An antibody Fv against a DUF5659 domain-containing protein

The surface covered by this antibody, on a DUF5659 domain-containing protein from Candidatus Uhrbacteria, has two parts. One is a polar loop bearing an aspartate, a histidine and two arginines. The other is a mostly helical patch where leucines lie beside a lysine and another histidine.

The target sequence is: MKNEIVKNSDLGVSACWLAKGGILERLEPIDHRRVAFVFQLEDWMKADEQRFWNDTLLINAKAYFSAIKELKLRLHASSGTTL

The starting Fv is: VH: EVQLVQSGGGLVQPGRSLRLSCTASGFTFSESEMSWVRQAPGKGLEWVGFIRNKGDNYTTEYAASVKGRFTISRDDSKSIAYLQMNSLKTEDTAVYYCTRDTWNSSYWGQGTLVTVSS VL: DVVMTQSPLSLPVTPGEPASISCRSSQSLLNEFDFNLLDWYLQKPGQSPQLLIYLASRRTSGVPDRFSGSGSGTDFTLKISRVEAEDVGVYYCMQAIDESSYTFGPGTKVDIK

The two are predicted to dock like this:
């Protein structure tokens, strides 16, 4: 199977993907202010992104909160390293 | 190693048009966003707008002062960003810079003077 | 638009002494990731602007340790611990919280004497 990827710079969508078991491959800088979260592509991810923006996505509250904290930790820890 | 070399500019009358070019080298141009910033003589810096890369469908944003009159475009095969300036006004007189940001730095062209005067 | 102000607008300095520049924004520059989207640029006489500090406190590659940025939310400071003659120029802060309307401060002219 090819290792296809999907990227998103939105914290909310990316935390939803992580909370539902998405595999975060890397952080990829867009510029000196922003990064994209790069995930291994899974077929449910695009649909859940749509549900997120349509206010219909259901997710485990603690898993989502933990995912947000993990993404922020990962992003703040990456400063000064090649992404 | 990153270089942004600008060309175009000059003296034009109000109401006329001018196109500035920014030729890039030393990075993967097609994956970068490109911005324009201007500086009126003796004044501060003013952001003009930017153009996103192909992955973001080349979308653009513009400062209110130029929206509808200026168009930012790019040619990824030639690594050139363009600023098309239409319906020029005297208040558009400035040095125009093209810029590119990286994860820990910012690169600026040498600047191109545009003078709009009757 | 996010309004940026700077203080002072003119800052005469003696080489070897410290200098401090204040920047304030009309809105918080703290984003959802808890980064402050505030840049500091230096434009030396006759040159294009150069990025010194990004994310309020991070030095660009090649910028000396005597430059430091601090602050959060709406209040930011650029400090030069020991001013050198090459530090002369105009210092601008810039907010990037609103991608559709980036705005610079008015500039602080740093000059010798």

All structures and effects on binding described here come from computational prediction, not laboratory measurement. Residues are numbered sequentially along each chain, without an antibody numbering scheme, and those of the binder are labelled heavy-chain or light-chain. Each design is made from and compared with the template, the best design so far.

The first design makes two light-chain swaps in CDR-L1, Asp34Thr and Phe35Asn. The aspartate forms a salt bridge with target Lys72, and the phenylalanine rests against target Leu75 and His76. Under this variant, interaction with the target is predicted to be strongly disfavoured. No reliable pose emerges. Losing both a charge pair and a hydrophobic contact is a plausible cause, although their shares cannot be separated.

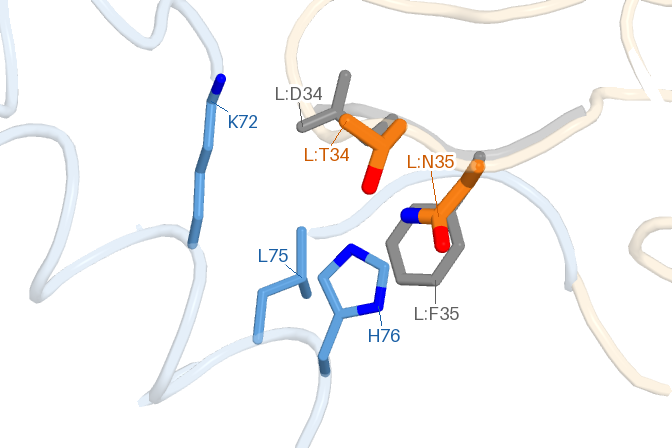
Light-chain Asp34Thr and Phe35Asn are laid onto the template's pose near target Lys72, Leu75 and His76, with old side chains gray, new ones orange and target residues blue. In every panel, a dashed line is a polar contact in that particular model; the text counts only contacts that most of the models share.

Heavy-chain Thr102Lys alters a CDR-H3 residue whose backbone hydrogen-bonds to that of target His32. Introducing it gives no appreciable shift in predicted binding. The lysine lies against target Pro29 and the pose moves, with heavy-chain Asp56 replacing heavy-chain Glu33 as the salt-bridge partner of target Arg34. Gains and losses appear to cancel.

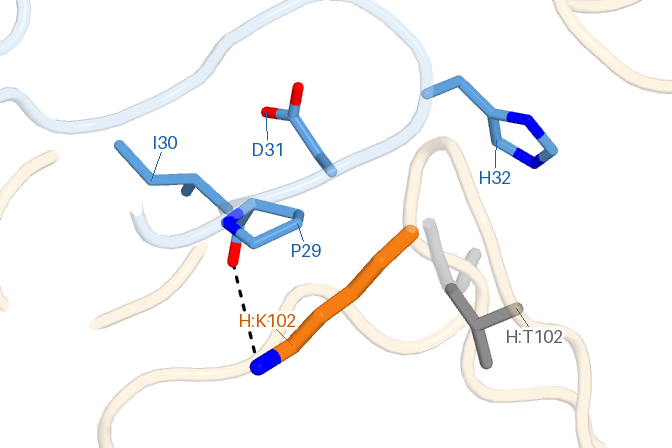
Heavy-chain Thr102Lys is shown with target Pro29 to His32.

The next design combines heavy-chain Ser106Gly with light-chain Phe33Tyr and Asp34Gly. The serine has no lasting contact, the phenylalanine nestles among target Leu11, Phe37 and Leu75, and the aspartate pairs with target Lys72. For this variant, the computed strength of binding shrinks sharply. The antibody cannot be placed with confidence. A hydroxyl may suit the nonpolar patch poorly, while the glycines remove a charge and may loosen their loops.

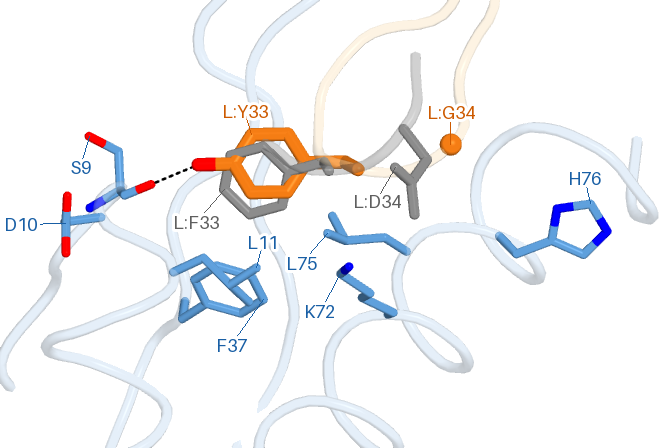
Light-chain Phe33Tyr and Asp34Gly are shown with target Leu11, Phe37, Lys72 and Leu75.

Heavy-chain Ser105Asn and light-chain Tyr54Ser both concern target His32, which the CDR-H3 serine grazes and the framework tyrosine leans on. The pair is classed as neutral for predicted affinity. Neither new residue keeps a steady contact, and the pose shifts so that heavy-chain Glu33 and Thr102 meet target Asp31. The tyrosine ring seems dispensable in this template.

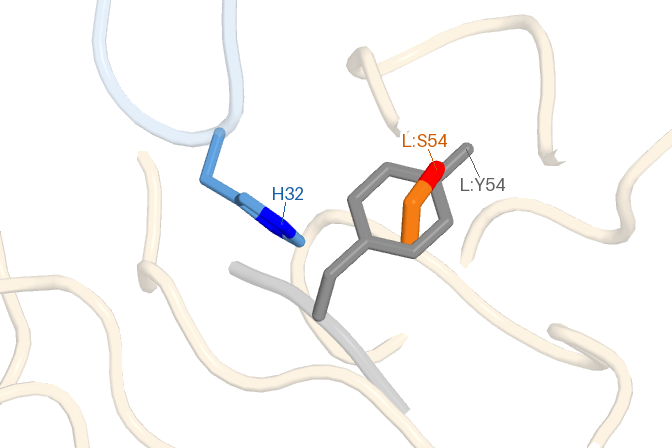
Light-chain Tyr54Ser is shown with target His32.

Light-chain Asp34Lys reverses the charge facing target Lys72, while light-chain Tyr102Trp enlarges a CDR-L3 residue that only brushes target Arg33. With these swaps, interaction is expected to be heavily disfavoured. No dependable complex is obtained. Repulsion between the lysines is a reasonable explanation, though the tryptophan's bulk may contribute.

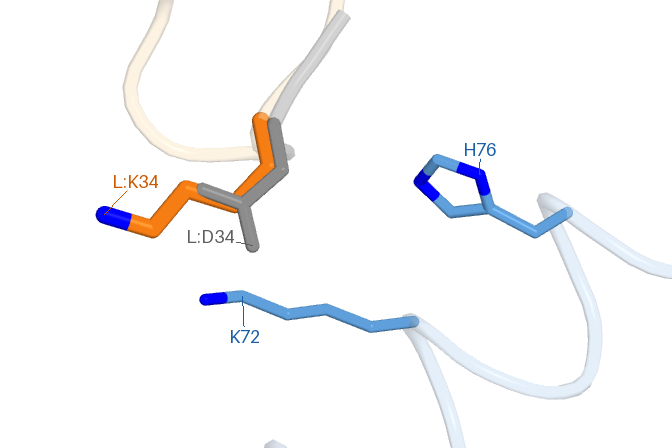
Light-chain Asp34Lys is laid onto the template's pose beside target Lys72 and His76.

Light-chain Phe35Leu, made alone, replaces the ring that covers target Leu75 and His76. Introduce it, and modelled binding stays much the same. Leucine reaches the same residues, which suggests that this position needs hydrophobic surface but not aromaticity.

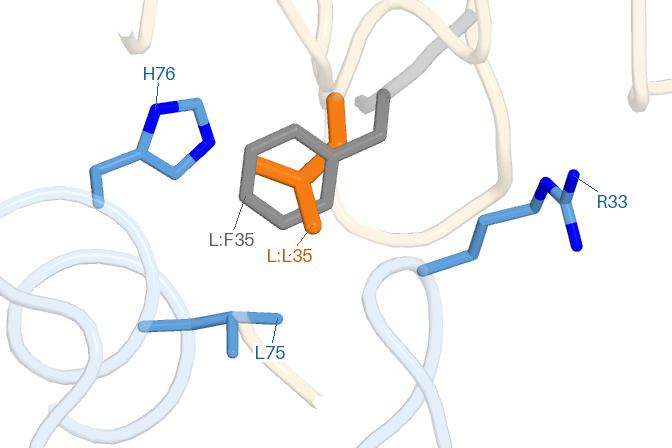
Light-chain Phe35Leu is shown with target Arg33, Leu75 and His76.

Light-chain Phe35Tyr adds a hydroxyl to that same ring, and comes with heavy-chain Asn104Ile at a CDR-H3 position just within reach of target His32. For this pair, predicted binding strength falls steeply. There is no trustworthy pose to inspect. The hydroxyl could be costly to bury against target Leu75, but the isoleucine could equally disturb CDR-H3.

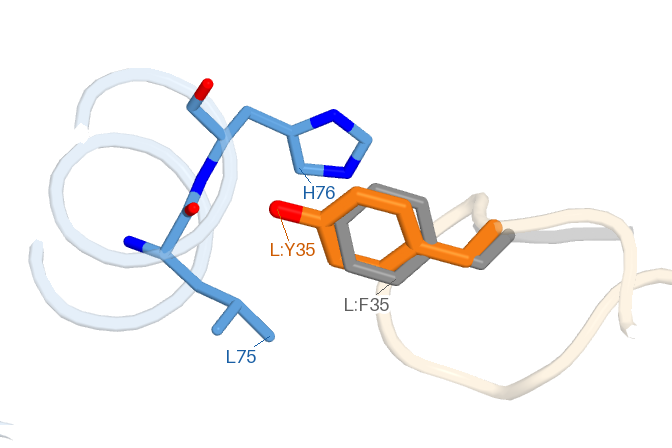
Light-chain Phe35Tyr is laid onto the template's pose beside target Leu75 and His76.

Light-chain Asp39Asn neutralises a CDR-L1 residue that hydrogen-bonds to target His32 and forms a salt bridge with target Arg33. The prediction classes this mutant as affinity-neutral. The amide keeps the hydrogen bond but loses the bridge. In the shifted pose heavy-chain Asp101 also hydrogen-bonds to target His32, which may partly compensate.

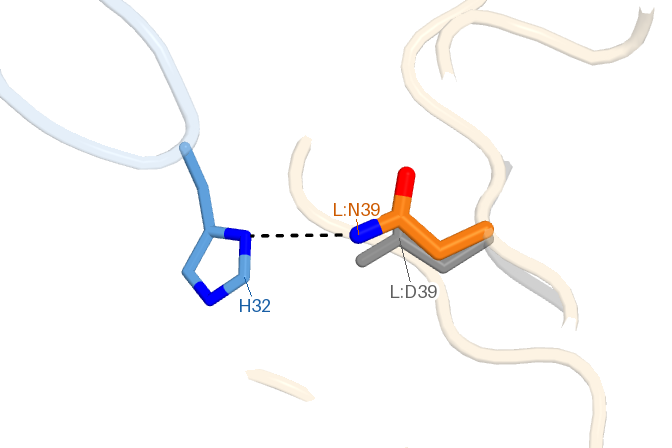
Light-chain Asp39Asn is shown near target His32, with the old binder laid onto the new pose.

Heavy-chain Trp103Phe trims a CDR-H3 ring lying on target Pro29, and light-chain Tyr102Phe removes the hydroxyl from a residue that skims target Arg33. Under this variant, the computed interaction is essentially unaffected. Both phenylalanines keep those contacts, so neither the indole nor the hydroxyl seems necessary here. The starting Fv remains the template.

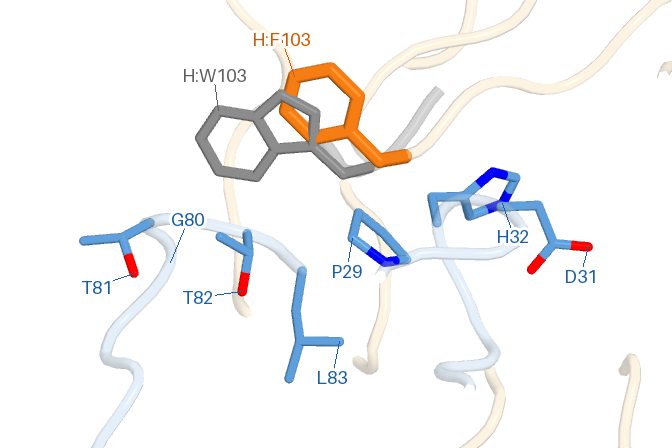
Heavy-chain Trp103Phe is shown with target Pro29, Asp31, His32 and Gly80 to Leu83.

Light-chain Phe33Leu and Tyr102Met replace, respectively, the ring set among target Leu11, Phe37 and Leu75 and the ring at the edge of target Arg33. Introducing them brings an improvement in predicted binding, and both enter the template. The leucine gives up target Phe37 but retains the two leucines and a backbone hydrogen bond to target His76. The methionine settles against target His32, perhaps because it can bend where a ring cannot. Either swap could account for the gain.

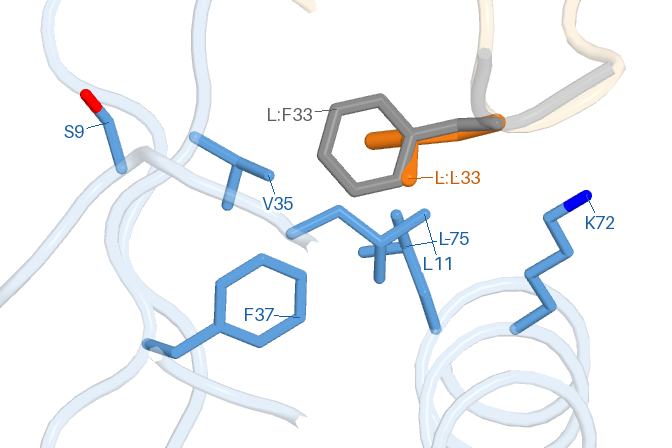
Light-chain Phe33Leu is shown with target Leu11, Val35, Phe37 and Leu75.

Heavy-chain Trp103Phe returns, now with light-chain Leu37Trp in CDR-L1. In the new template both original residues press against target Arg33, and the heavy-chain tryptophan also hydrogen-bonds to its backbone. For this variant, the expected strength of binding drops greatly. No pose is credible. Crowding by the new light-chain tryptophan is plausible, but the heavy-chain swap, tolerated earlier, may now cost a hydrogen bond.

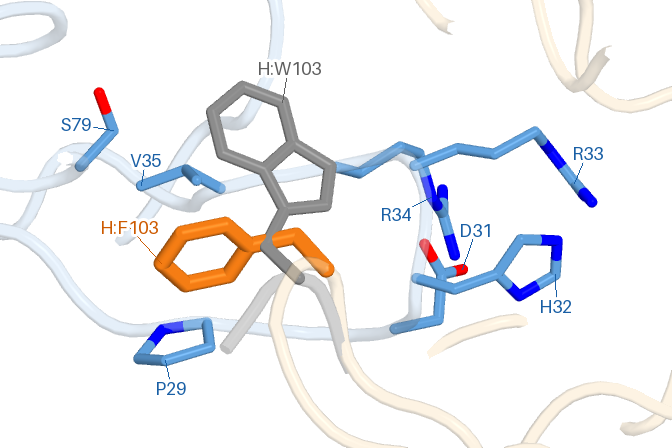
Heavy-chain Trp103Phe is shown with target Pro29, Asp31 to Val35 and Ser79.

Heavy-chain Trp103Ile removes the same indole from target Arg33, while light-chain Leu33Phe restores the ring beside target Leu11 and Leu75. This mutant is classed as affinity-reducing in the prediction. The pose shifts, with the isoleucine touching target Pro29 and Leu83 and bonding backbone to backbone with target His32. The phenylalanine regains target Phe37, so that contact apparently does not ensure a better design. Neither swap can be blamed alone.

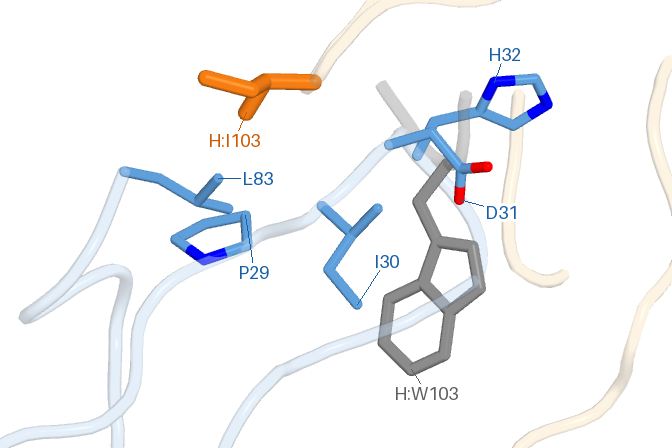
Heavy-chain Trp103Ile is shown near target Pro29 to His32 and Leu83, with the old binder laid onto the new pose.

Another design joins heavy-chain Glu33Tyr and Asp101Asn to light-chain Phe35Tyr. The CDR-H1 glutamate sits against the like-charged target Asp31, the CDR-H3 aspartate against target His32, and the phenylalanine against target Leu75 and His76. Under these swaps, interaction is predicted to be severely disfavoured. The placement of the antibody becomes uncertain. Both designs containing light-chain Tyr35 thus fare badly, which casts suspicion on its hydroxyl without isolating it.

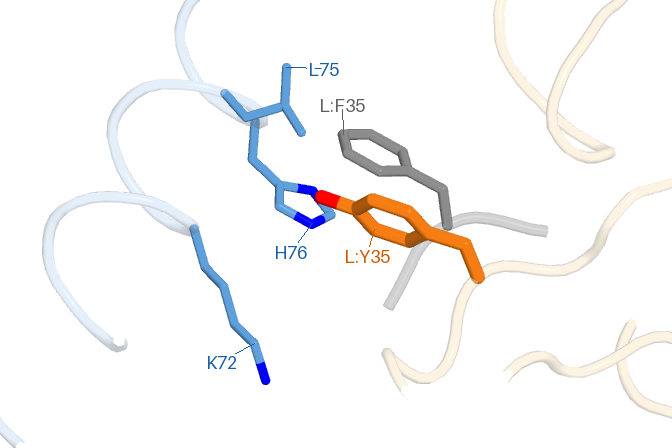
Light-chain Phe35Tyr is laid onto the template's pose near target Lys72, Leu75 and His76.

Heavy-chain Asp101Lys reverses the charge next to target His32, and light-chain Ile97His changes a CDR-L3 residue that scarcely meets target Arg33. Introduce the pair, and computed binding improves, so both are carried forward. The lysine stays against target His32 and adds a hydrogen bond between their backbones, whereas the new histidine remains peripheral. Removing a negative charge near target Asp31 may also help, although the swaps are not tested separately.

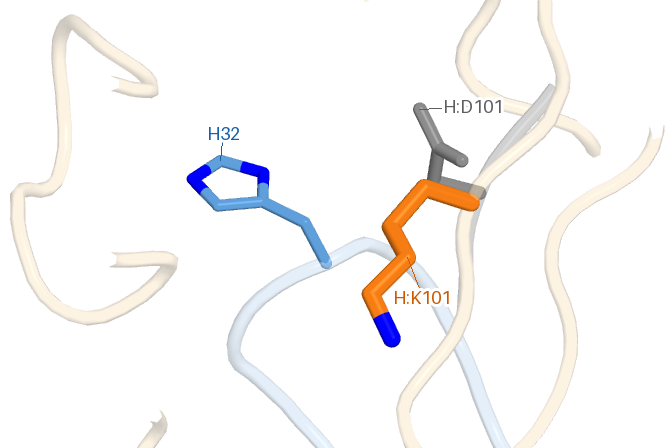
Heavy-chain Asp101Lys is shown with target His32.

Heavy-chain Asn53Arg lengthens a CDR-H2 residue that hardly reaches target Ile30. For this variant, the predicted strength of binding grows, and the arginine joins the template. It lies against target Ile30, while heavy-chain Asn104 gains contact with target Gly80. The added packing presumably outweighs the cost of bringing a positive charge close to target Arg34.

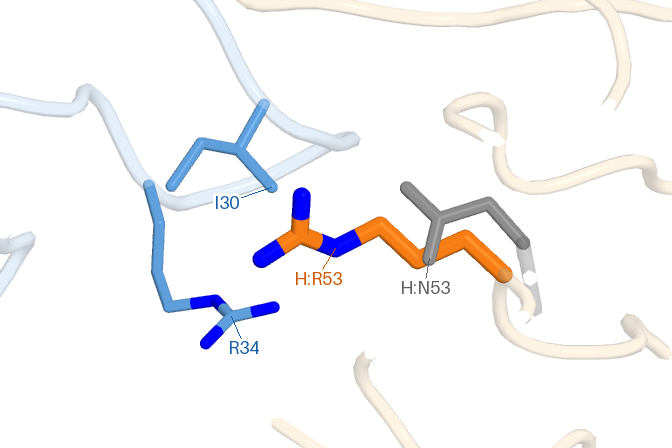
Heavy-chain Asn53Arg is shown with target Ile30 and Arg34.

Light-chain Asp98Thr changes a CDR-L3 residue that hydrogen-bonds to target His32 through its own backbone. Its computed classification is affinity-neutral, and the template stands. The bond survives, as one made by the main chain can, which probably explains the tolerance.

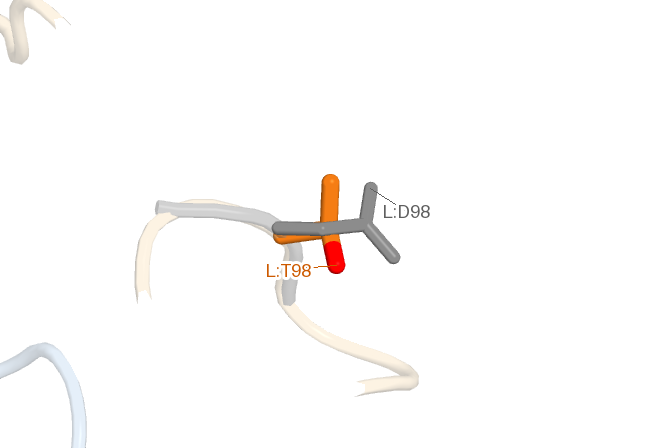
Light-chain Asp98Thr is shown with no target residue near enough to be drawn.

Heavy-chain Glu31Asp and Trp103Ile are next combined with light-chain Phe35Leu. The CDR-H1 glutamate grazes target Lys7 and Ile30. The tryptophan now contacts target Arg33, Val35 and Leu75, and the phenylalanine covers target Leu75 and His76. Under this variant, interaction is predicted to be favoured, and all three swaps are kept. The isoleucine fits against target Arg33, Arg34 and Val35, and its backbone bonds to that of target Asp31. The leucine retains target Leu75, the aspartate stays marginal, and light-chain Arg58 gains a hydrogen bond to the backbone of target Leu75. Smaller side chains may let the loops settle differently. Since the same isoleucine appears in an earlier, poorer design, any benefit from it may depend on the surrounding residues.

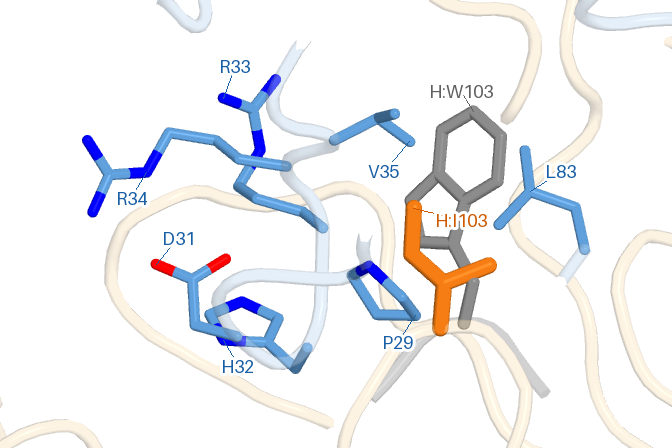
Heavy-chain Trp103Ile is shown with target Pro29, Asp31 to Val35 and Leu83.

Light-chain Leu33Ile, Arg58Met and Ala96Ser alter one position in each light-chain CDR. The leucine touches target Leu11 and Leu75 and bonds through its backbone to target His76, the arginine bonds to the backbone of target Leu75, and the alanine brushes target His32 and Arg33. Introducing these swaps gives a large decline in modelled binding. The serine gains a hydrogen bond to the backbone of target His32, but both earlier bonds vanish. Heavy-chain Lys101 also loses its backbone bond, and heavy-chain Ile103 leaves target Arg33 and Arg34. The swaps together seem to unseat both parts of the interface.

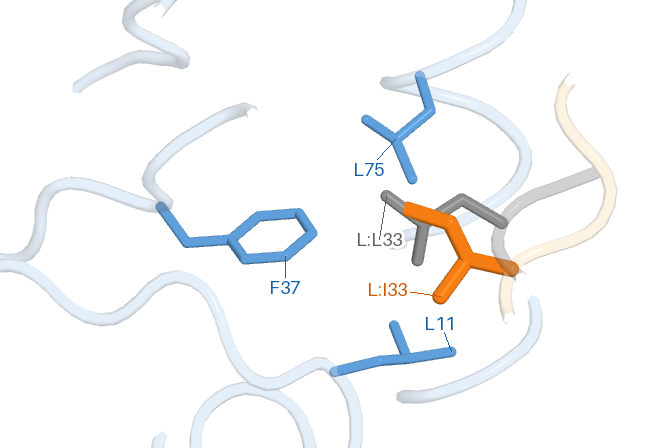
Light-chain Leu33Ile is shown with target Leu11, Phe37 and Leu75.

The best design overall therefore carries heavy-chain Glu31Asp, Asn53Arg, Asp101Lys and Trp103Ile, with light-chain Phe33Leu, Phe35Leu, Ile97His and Tyr102Met. It is predicted to bind far better than the starting Fv, and its interface is modelled with confidence.

Its sequence is: VH: EVQLVQSGGGLVQPGRSLRLSCTASGFTFSDSEMSWVRQAPGKGLEWVGFIRRKGDNYTTEYAASVKGRFTISRDDSKSIAYLQMNSLKTEDTAVYYCTRKTINSSYWGQGTLVTVSS VL: DVVMTQSPLSLPVTPGEPASISCRSSQSLLNELDLNLLDWYLQKPGQSPQLLIYLASRRTSGVPDRFSGSGSGTDFTLKISRVEAEDVGVYYCMQAHDESSMTFGPGTKVDIK

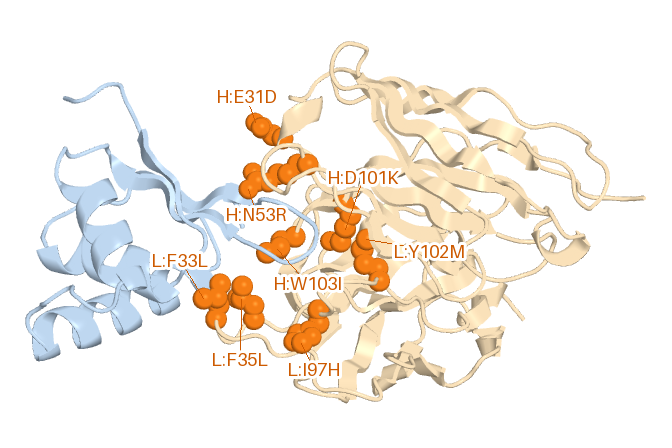
The whole final complex is shown with the target pale blue, the binder pale orange and the side chains that differ from the start as orange spheres.

On the helical patch, the predictions favour a CDR-L1 that presents an acid between two nonpolar side chains. Light-chain Leu33 and Leu35 together cover target Leu11 and Leu75, while light-chain Asp34 pairs with target Lys72. Every design that removes this aspartate, or puts a polar group on either neighbour, fares far worse, although each includes other swaps.

On the polar loop, the predictions favour close packing and backbone hydrogen bonds over simple charge matching. Heavy-chain Lys101 and light-chain Met102 lay long, flexible side chains against target His32, and heavy-chain Arg53, the only gain traced to a single swap, reaches target Ile30. Heavy-chain Ile103 supplies a compact hydrophobic group along target Arg33 to Val35, and heavy-chain Asp56 provides a salt bridge to target Arg34. Light-chain positions 39 and 98 tolerate losing their charge. With the caution due to combined swaps, the predictions argue against a bulky residue at light-chain position 37, and against changes that sacrifice the hydrogen bonds of light-chain Leu33 and Arg58 to the target's helix.